# Designing a nanobody against a PepSY domain

A methionine on a strand, flanked by two acidic residues, marks this binding site on a PepSY domain-containing protein from Bacillales. No laboratory measurement is involved: every structure and outcome here is computed.

Target, possibly one domain of the protein: MYKKYKKIISEKHAQGIALKRVPGNIQDVDMELEYGVMFYKFYILTEDSKRFKVEVDATSGKILRVKQKKQDD

Starting nanobody: QVQLQESGGGLVQAGGSLRLSCAASGRTSSINLIGWFRQAPGKEREFVATILVGNGILYYTDSVKGRFTISRDNAKNTVYLQMNSLKPDDTAVYYCAAAVANPGGTISLRRPAYWGQGTQVTVSS

Folding the sequences together gives this model.
């Protein structure tokens, strides 16, 4: 049977994936759709005060992107 | 400006059904997706289901797949959430939300442009 829908993993599940890749404390989370891809975006502050953005595909759970962000001040 | 009005919430026994409605009014032509979030007591607001306006693709959170169905009536600018096989864990305030694309073409579901006021759904065991 054909269906036009996609199943989304929970935020808790995606958070676990992100924290395994970049250990730290979640500062913020967003869920975004871009060019047909639904993903969670986690902002993580590490113990040594580095800021990371980790993007997790909301359907597959694959890490799409890990980027260290520069501090604003 | 877009206004969203939810209706259809209430008290139902486990295993029952409810149908939520979200009527959109105002400048609705800019909306890229309409969907549902819910917030249970003591928890963060969580994604439930959405429909993309342009292509009709549906997304569901895993815990409601197969039990909830989102649909849209374009003539009435109304989105529905048919909720079957309800469980006590589905108890929450259900919010309708509408999102527009940012200039880069990205749509935020956690920071949508518009929220409704919410409708309570209570599922008793």
């Amino acid at each position: 049977m054909y269906k036009k829908y996609k199943k989304i993993i929970s935020e808790k599940h995606a958070q676990g994936i992100a924290l395994k890749r970049v250990p730290g404390n979640i500062q913020d989370v967003d869920m975004e759709l871009e060019y047909g891809v639904m993903f969670y975006k986690f902002y993580i502050l590490t113990e040594d005060s580095k800021r990371f953005k980790v993007e997790v595909d909301a359907t597959s759970g694959k890490i799409l992107r890990v980027k260290q962000k520069k501090q604003d001040d | 400006q877009v206004q969203l009005q939810e209706s259809g919430g209430g008290l139902v026994q486990a295993g029952g059904s409810l149908r939520l409605s979200c009527a959109a009014s105002g400048r609705t032509s800019s909306i890229n997706l309409i969907g549902w979030f819910r917030q249970a007591p003591g928890k963060e607001r969580e994604f439930v289901a959405t429909i993309l306006v342009g292509n009709g693709i549906l997304y569901y959170t895993d815990s409601v797949k197969g039990r909830f169905t989102i649909s849209r009536d374009n003539a009435k600018n109304t989105v529905y959430l048919q909720m079957n096989s309800l469980k006590p864990d589905d108890t929450a305030v259900y919010y309708c939300a509408a999102a527009v694309a940012n200039p880069g073409g990205t749509i935020s579901l956690r920071r949508p442009a518009y929220w409704g006021q919410g409708t309570q759904v209570t599922v008793s065991s």

Numbering runs sequentially along each chain and follows no antibody scheme. The binder's CDR3 loop pairs backbone to backbone with that methionine, target M31, and with target L33, amid the acidic D28, D30, E32 and E34. CDR2 and the adjoining framework pair with a lysine-rich strand, target K4 to I8.

Each variant mutates the template, meaning the best binder so far, and is compared with it.

## Variant 1

What happens when CDR3 takes T to D at position 106, S to Y at 108 and L to W at 109?

Result: The mutations are computed to be unfavorable. In the template, T106 hydrogen-bonds to target E34, S108 to D30, and L109 packs against M31, E32 and M38. The variant has no reliable placement. Aspartate may repel the nearby glutamates, or tryptophan may be too bulky.

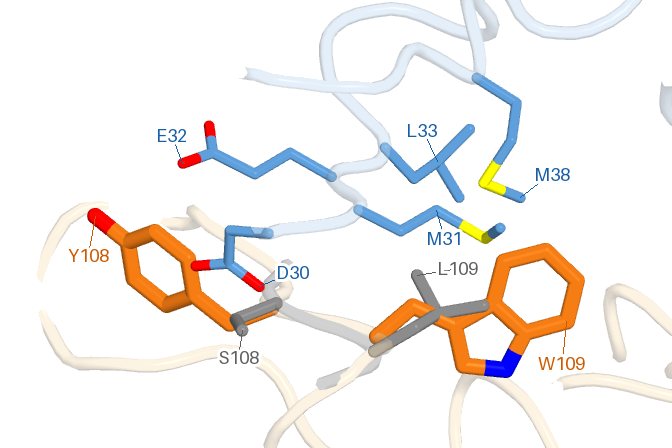
L to W at 109 and S to Y at 108 near target D30, M31, E32 and M38, with old side chains gray, new ones orange and target residues blue. Throughout, dashed lines are the polar contacts of just the one model drawn; the text follows the consensus of the predictions, so the two can differ.

## Variant 2

What follows from Y to M at position 59 in CDR2, with S to N at 108 and R to H at 110 in CDR3?

Result: Predicted binding is essentially unchanged, and the template stays. M59 loses tyrosine's hydrogen bond to the target G36 backbone but still packs on K6, I8 and M38. N108 keeps the bond to target D30, while H110 replaces a salt bridge to E11 with a hydrogen bond. Similar contacts apparently suffice.

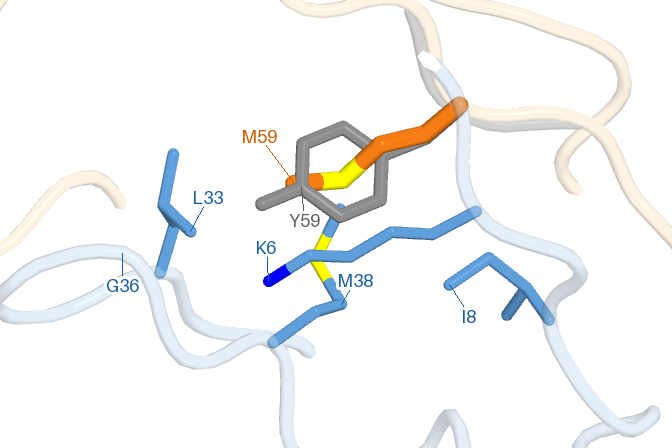
Y to M at 59 beside target K6, I8, G36 and M38.

## Variant 3

How does the binder fare with L to I at position 58, T to V at 106 and R to K at 111?

Result: The modelled interface improves, making this the template. I58 retains the backbone bonds to target K4 and K6 and the packing on Y5. V106 packs on target E32 and E34, giving up threonine's hydrogen bond. K111 keeps the salt bridge to target D28 but only packs on D30. These contacts do not explain the gain.

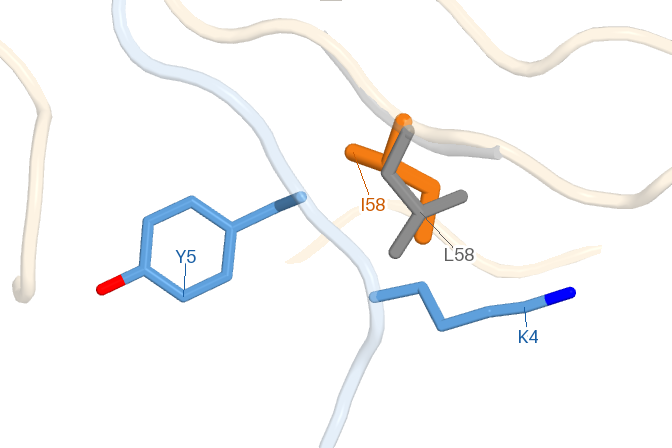
L to I at 58 beside target K4 and Y5.

## Variant 4

What is the effect of I to T at position 57, N to T at 102 and S to Y at 108?

Result: The combination is predicted to strengthen binding and becomes the template. Y108 trades a hydrogen bond to target D30 for packing on E32, whose aliphatic stem can support a ring. Binder R110 gains packing on target V29. Position 57 only grazes target K4, and 102 makes no lasting contact, before or after.

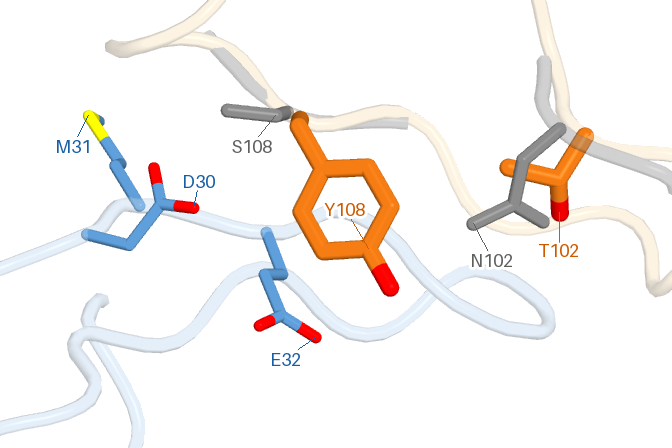
S to Y at 108 and N to T at 102, with target D30, M31 and E32.

## Variant 5

What comes of L to F at position 52, T to Y at 57 and G to S at 105?

Result: Predicted binding is greatly diminished. The template's L52 packs on target L33, while T57 and G105 merely brush the target. All three residues grow, so crowding is plausible, but the variant's placement is too uncertain to tell.

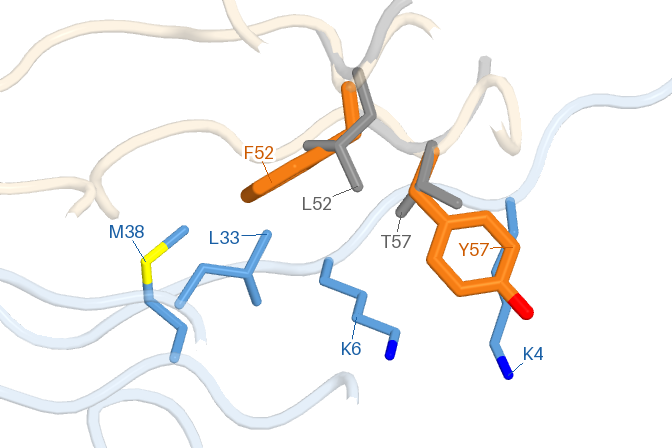
T to Y at 57 and L to F at 52, laid onto the template's pose near target K4, K6, L33 and M38.

## Variant 6

What do I to L at position 58, V to T at 106 and K to R at 111 do?

Result: The change is computed to be about neutral, so the template stays. L58 keeps the strand pairing, T106 regains its bond to target E34, and R111 forms salt bridges with D28 and D30, which this template's K111 scarcely reaches. This reverses variant 3, suggesting that its advantage depends on the surrounding sequence.

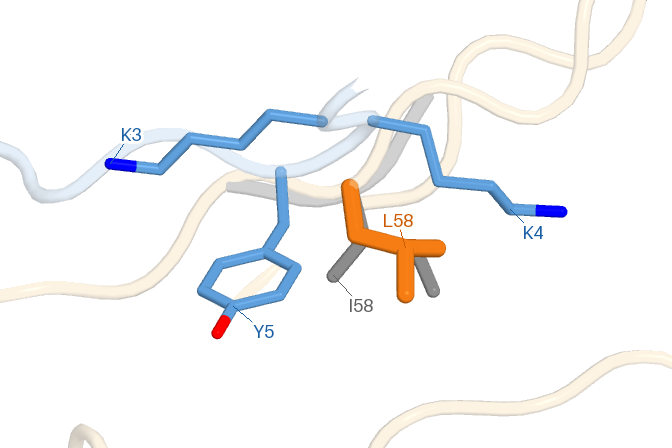
I to L at 58 beside target K3, K4 and Y5.

## Variant 7

How does CDR3 respond to I to L at position 107 and K to I at 111?

Result: The modelled interface deteriorates sharply, leaving no dependable pose. The template's I107 packs on target L33 and bonds to its backbone; leucine, lacking beta branching, may support that pairing less well. Alternatively, losing the positive charge near target D28 and D30 may be responsible.

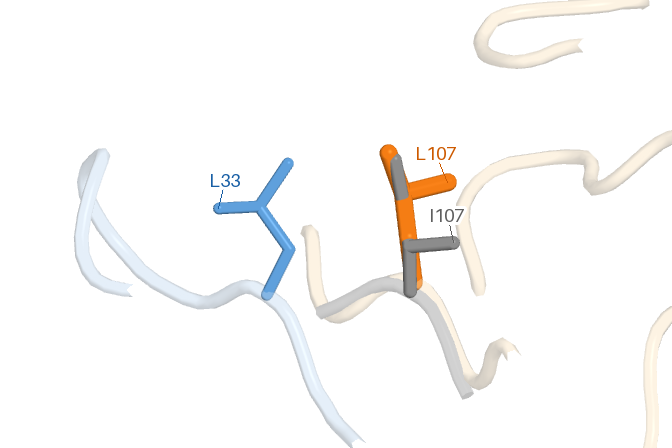
I to L at 107 beside target L33.

## Variant 8

What happens with G to M at position 105, R to A at 110 and K to I at 111?

Result: These mutations are predicted to weaken binding severely, and no trustworthy pose emerges. The template's R110 forms a salt bridge with target E11, bonds to the V29 backbone and packs along V29 to M31. Removing two positive charges from this acidic patch is a likely cause, though added bulk at 105 could contribute.

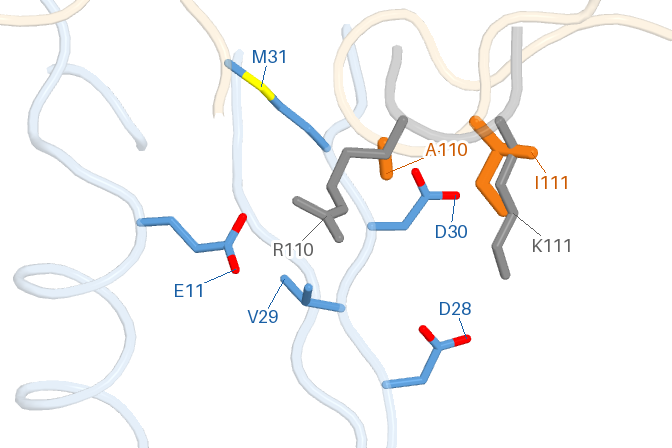
R to A at 110 and K to I at 111, laid onto the template's pose near target E11 and D28 to M31.

## Variant 9

How does CDR2 respond to I to R at position 58 and Y to L at 59?

Result: The pair is computed to be highly unfavorable. The template's I58 rests on target Y5, and Y59 on K6, I8 and M38. With no clear pose, causes are speculative: arginine adds positive charge beside a lysine-rich strand, and leucine may cover less surface.

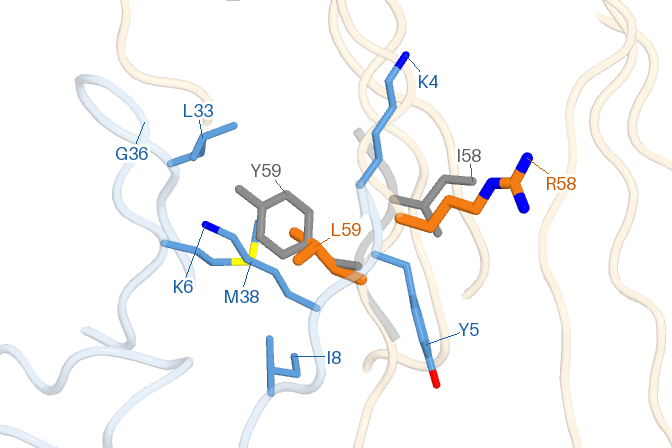
I to R at 58 and Y to L at 59 near target K4, Y5, K6, I8 and M38.

## Variant 10

What follows from T to I at position 57 and Y to S at 108?

Result: Predicted binding weakens. S108 recovers its hydrogen bond to target D30 but loses the packing on E32, while position 57 still only grazes K4. Since T102 remains, variant 4's gain probably comes from position 57 or 108, with the contacts pointing toward 108.

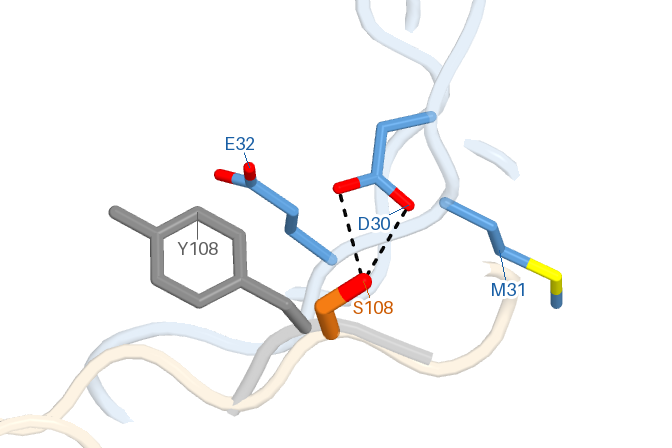
Y to S at 108 beside target D30, M31 and E32.

## Variant 11

What is the effect of I to L at position 58, Y to L at 59 and L to M at 109?

Result: The modelled interface deteriorates greatly, and the binder cannot be placed with confidence. L58 is tolerated in variant 6, so suspicion falls on 59 and 109. In the template both pack on target M38, and reshaping them together may disturb that hydrophobic patch.

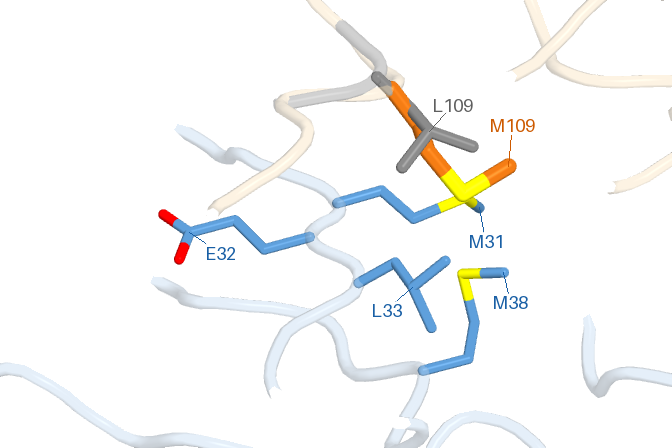
L to M at 109 beside target M31, E32, L33 and M38.

## Variant 12

What comes of I to T at position 58, Y to V at 59 and Y to R at 108?

Result: The trio is predicted to diminish binding drastically, without a credible pose. Smaller CDR2 side chains may leave target Y5, I8 and M38 poorly covered. Arginine should suit the charge of target E32, where Y108 packs, but its own effect cannot be separated.

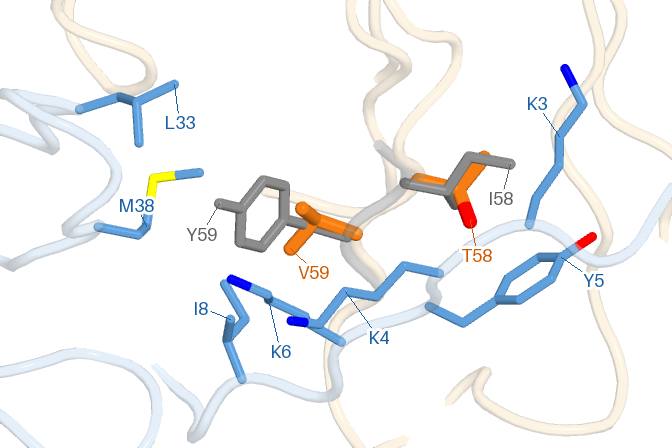
Y to V at 59 and I to T at 58, laid onto the template's pose near target Y5, K6, I8 and M38.

## Variant 13

How does the binder fare with Y to K at position 108 and L to A at 109?

Result: The pair is predicted to boost binding and is carried forward. K108 keeps the packing on target E32 and adds a salt bridge, despite the like charge of target K41 nearby. A109 no longer touches E32 but retains the backbone bond to M31 and packing on M31 and M38. Binder T57 now packs on target K4 and K6, and R110 on E11. The added bridge and a closer fit may both help.

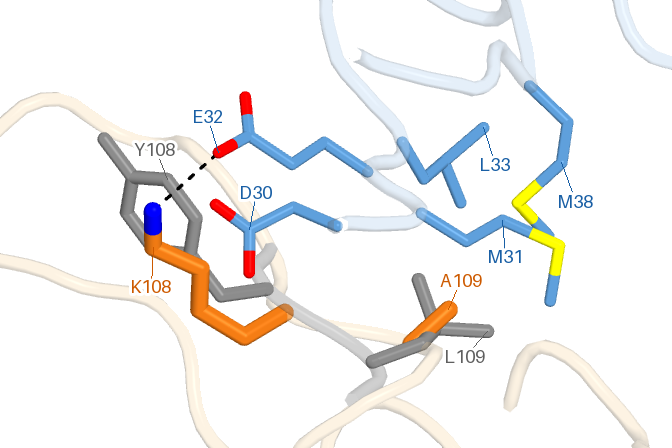
L to A at 109 and Y to K at 108 near target M31, E32 and M38.

## Variant 14

What do V to N at position 106, I to M at 107 and K to M at 111 do?

Result: They are computed to be strongly unfavorable, and the pose becomes unreliable. The template's V106 packs on target E32 and E34, I107 pairs with L33, and K111 now bridges D28 and D30. Losing two strand-favoring residues, the charge, or both could explain this.

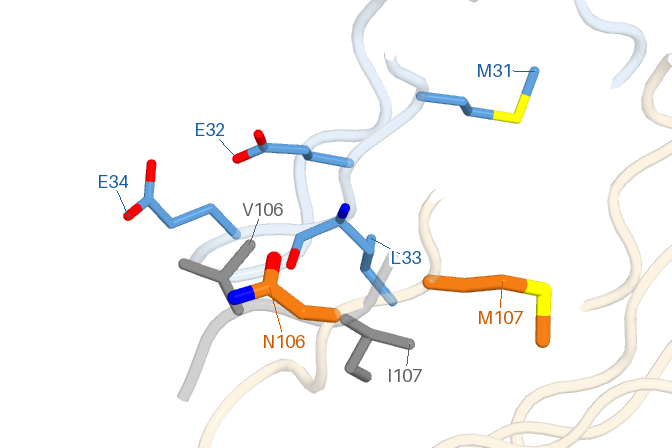
I to M at 107 and V to N at 106 near target M31 to E34.

## Variant 15

What happens with L to T at position 33 in CDR1, L to I at 52 and A to S at 109?

Result: Predicted binding falls steeply. S109 keeps its contacts with target M31 but loses M38, perhaps because a hydroxyl suits that nonpolar patch poorly. Binder K108 also loses its salt bridge to target E32, and T57 its packing on K4. As before, binder position 52 packs on target L33, which binder position 33 hardly touches.

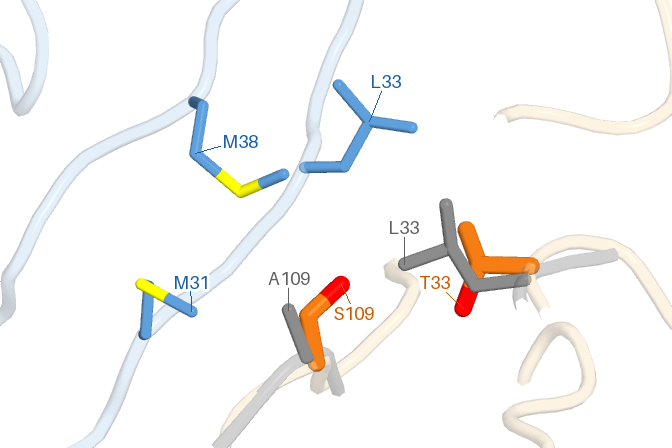
A to S at 109 and L to T at 33, with target M31, L33 and M38.

## Variant 16

What follows from L to I at position 33, L to I at 52 and I to F at 58?

Result: The modelled interface deteriorates markedly. F58 still pairs with target K4 and K6 and packs on Y5, the other two positions keep their contacts, and binder Y59 gains one with target T59. The contacts leave the drop unexplained. Variant 15 also replaces the leucines at 33 and 52, hinting that one or both matter.

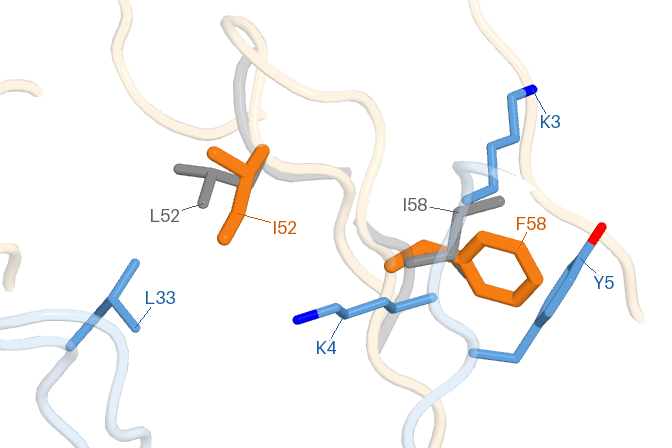
I to F at 58 and L to I at 52 near target K4, Y5 and L33.

## What this target wants

Variant 13 is the best design, combining the mutations of variants 3, 4 and 13. Its predicted binding is far stronger than the starting nanobody's, with moderate confidence in the interface.

Final nanobody: QVQLQESGGGLVQAGGSLRLSCAASGRTSSINLIGWFRQAPGKEREFVATILVGNGTIYYTDSVKGRFTISRDNAKNTVYLQMNSLKPDDTAVYYCAAAVATPGGVIKARKPAYWGQGTQVTVSS

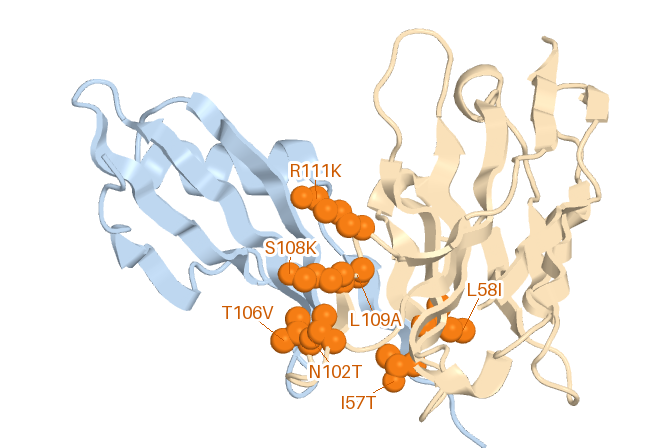
The final complex, with the target pale blue, the binder pale orange and side chains that differ from the start as orange spheres.

The predictions favor backbone pairing along two target strands. On the lysine-rich strand, binder positions 58, 60 and 62 supply it, and D62 adds a salt bridge to target K7. Isoleucine or leucine suits position 58, and tyrosine or methionine suits 59. Binder F47 and L52 cover target I8, M31 and L33.

On the acidic strand, they favor valine or threonine at binder position 106, isoleucine at 107 and a small nonpolar residue at 109, against target M31 and M38. Positive side chains complete the fit: K108 for target E32, R110 for E11, and lysine or arginine at 111 for D28 and D30.

Because mutations come in groups, the cautions are inferences. The predictions disfavor hydrophobic residues at 111, leucine or valine at 59, acid at 106, added bulk at 105, and replacing I107 or the binder's leucines at 33 and 52.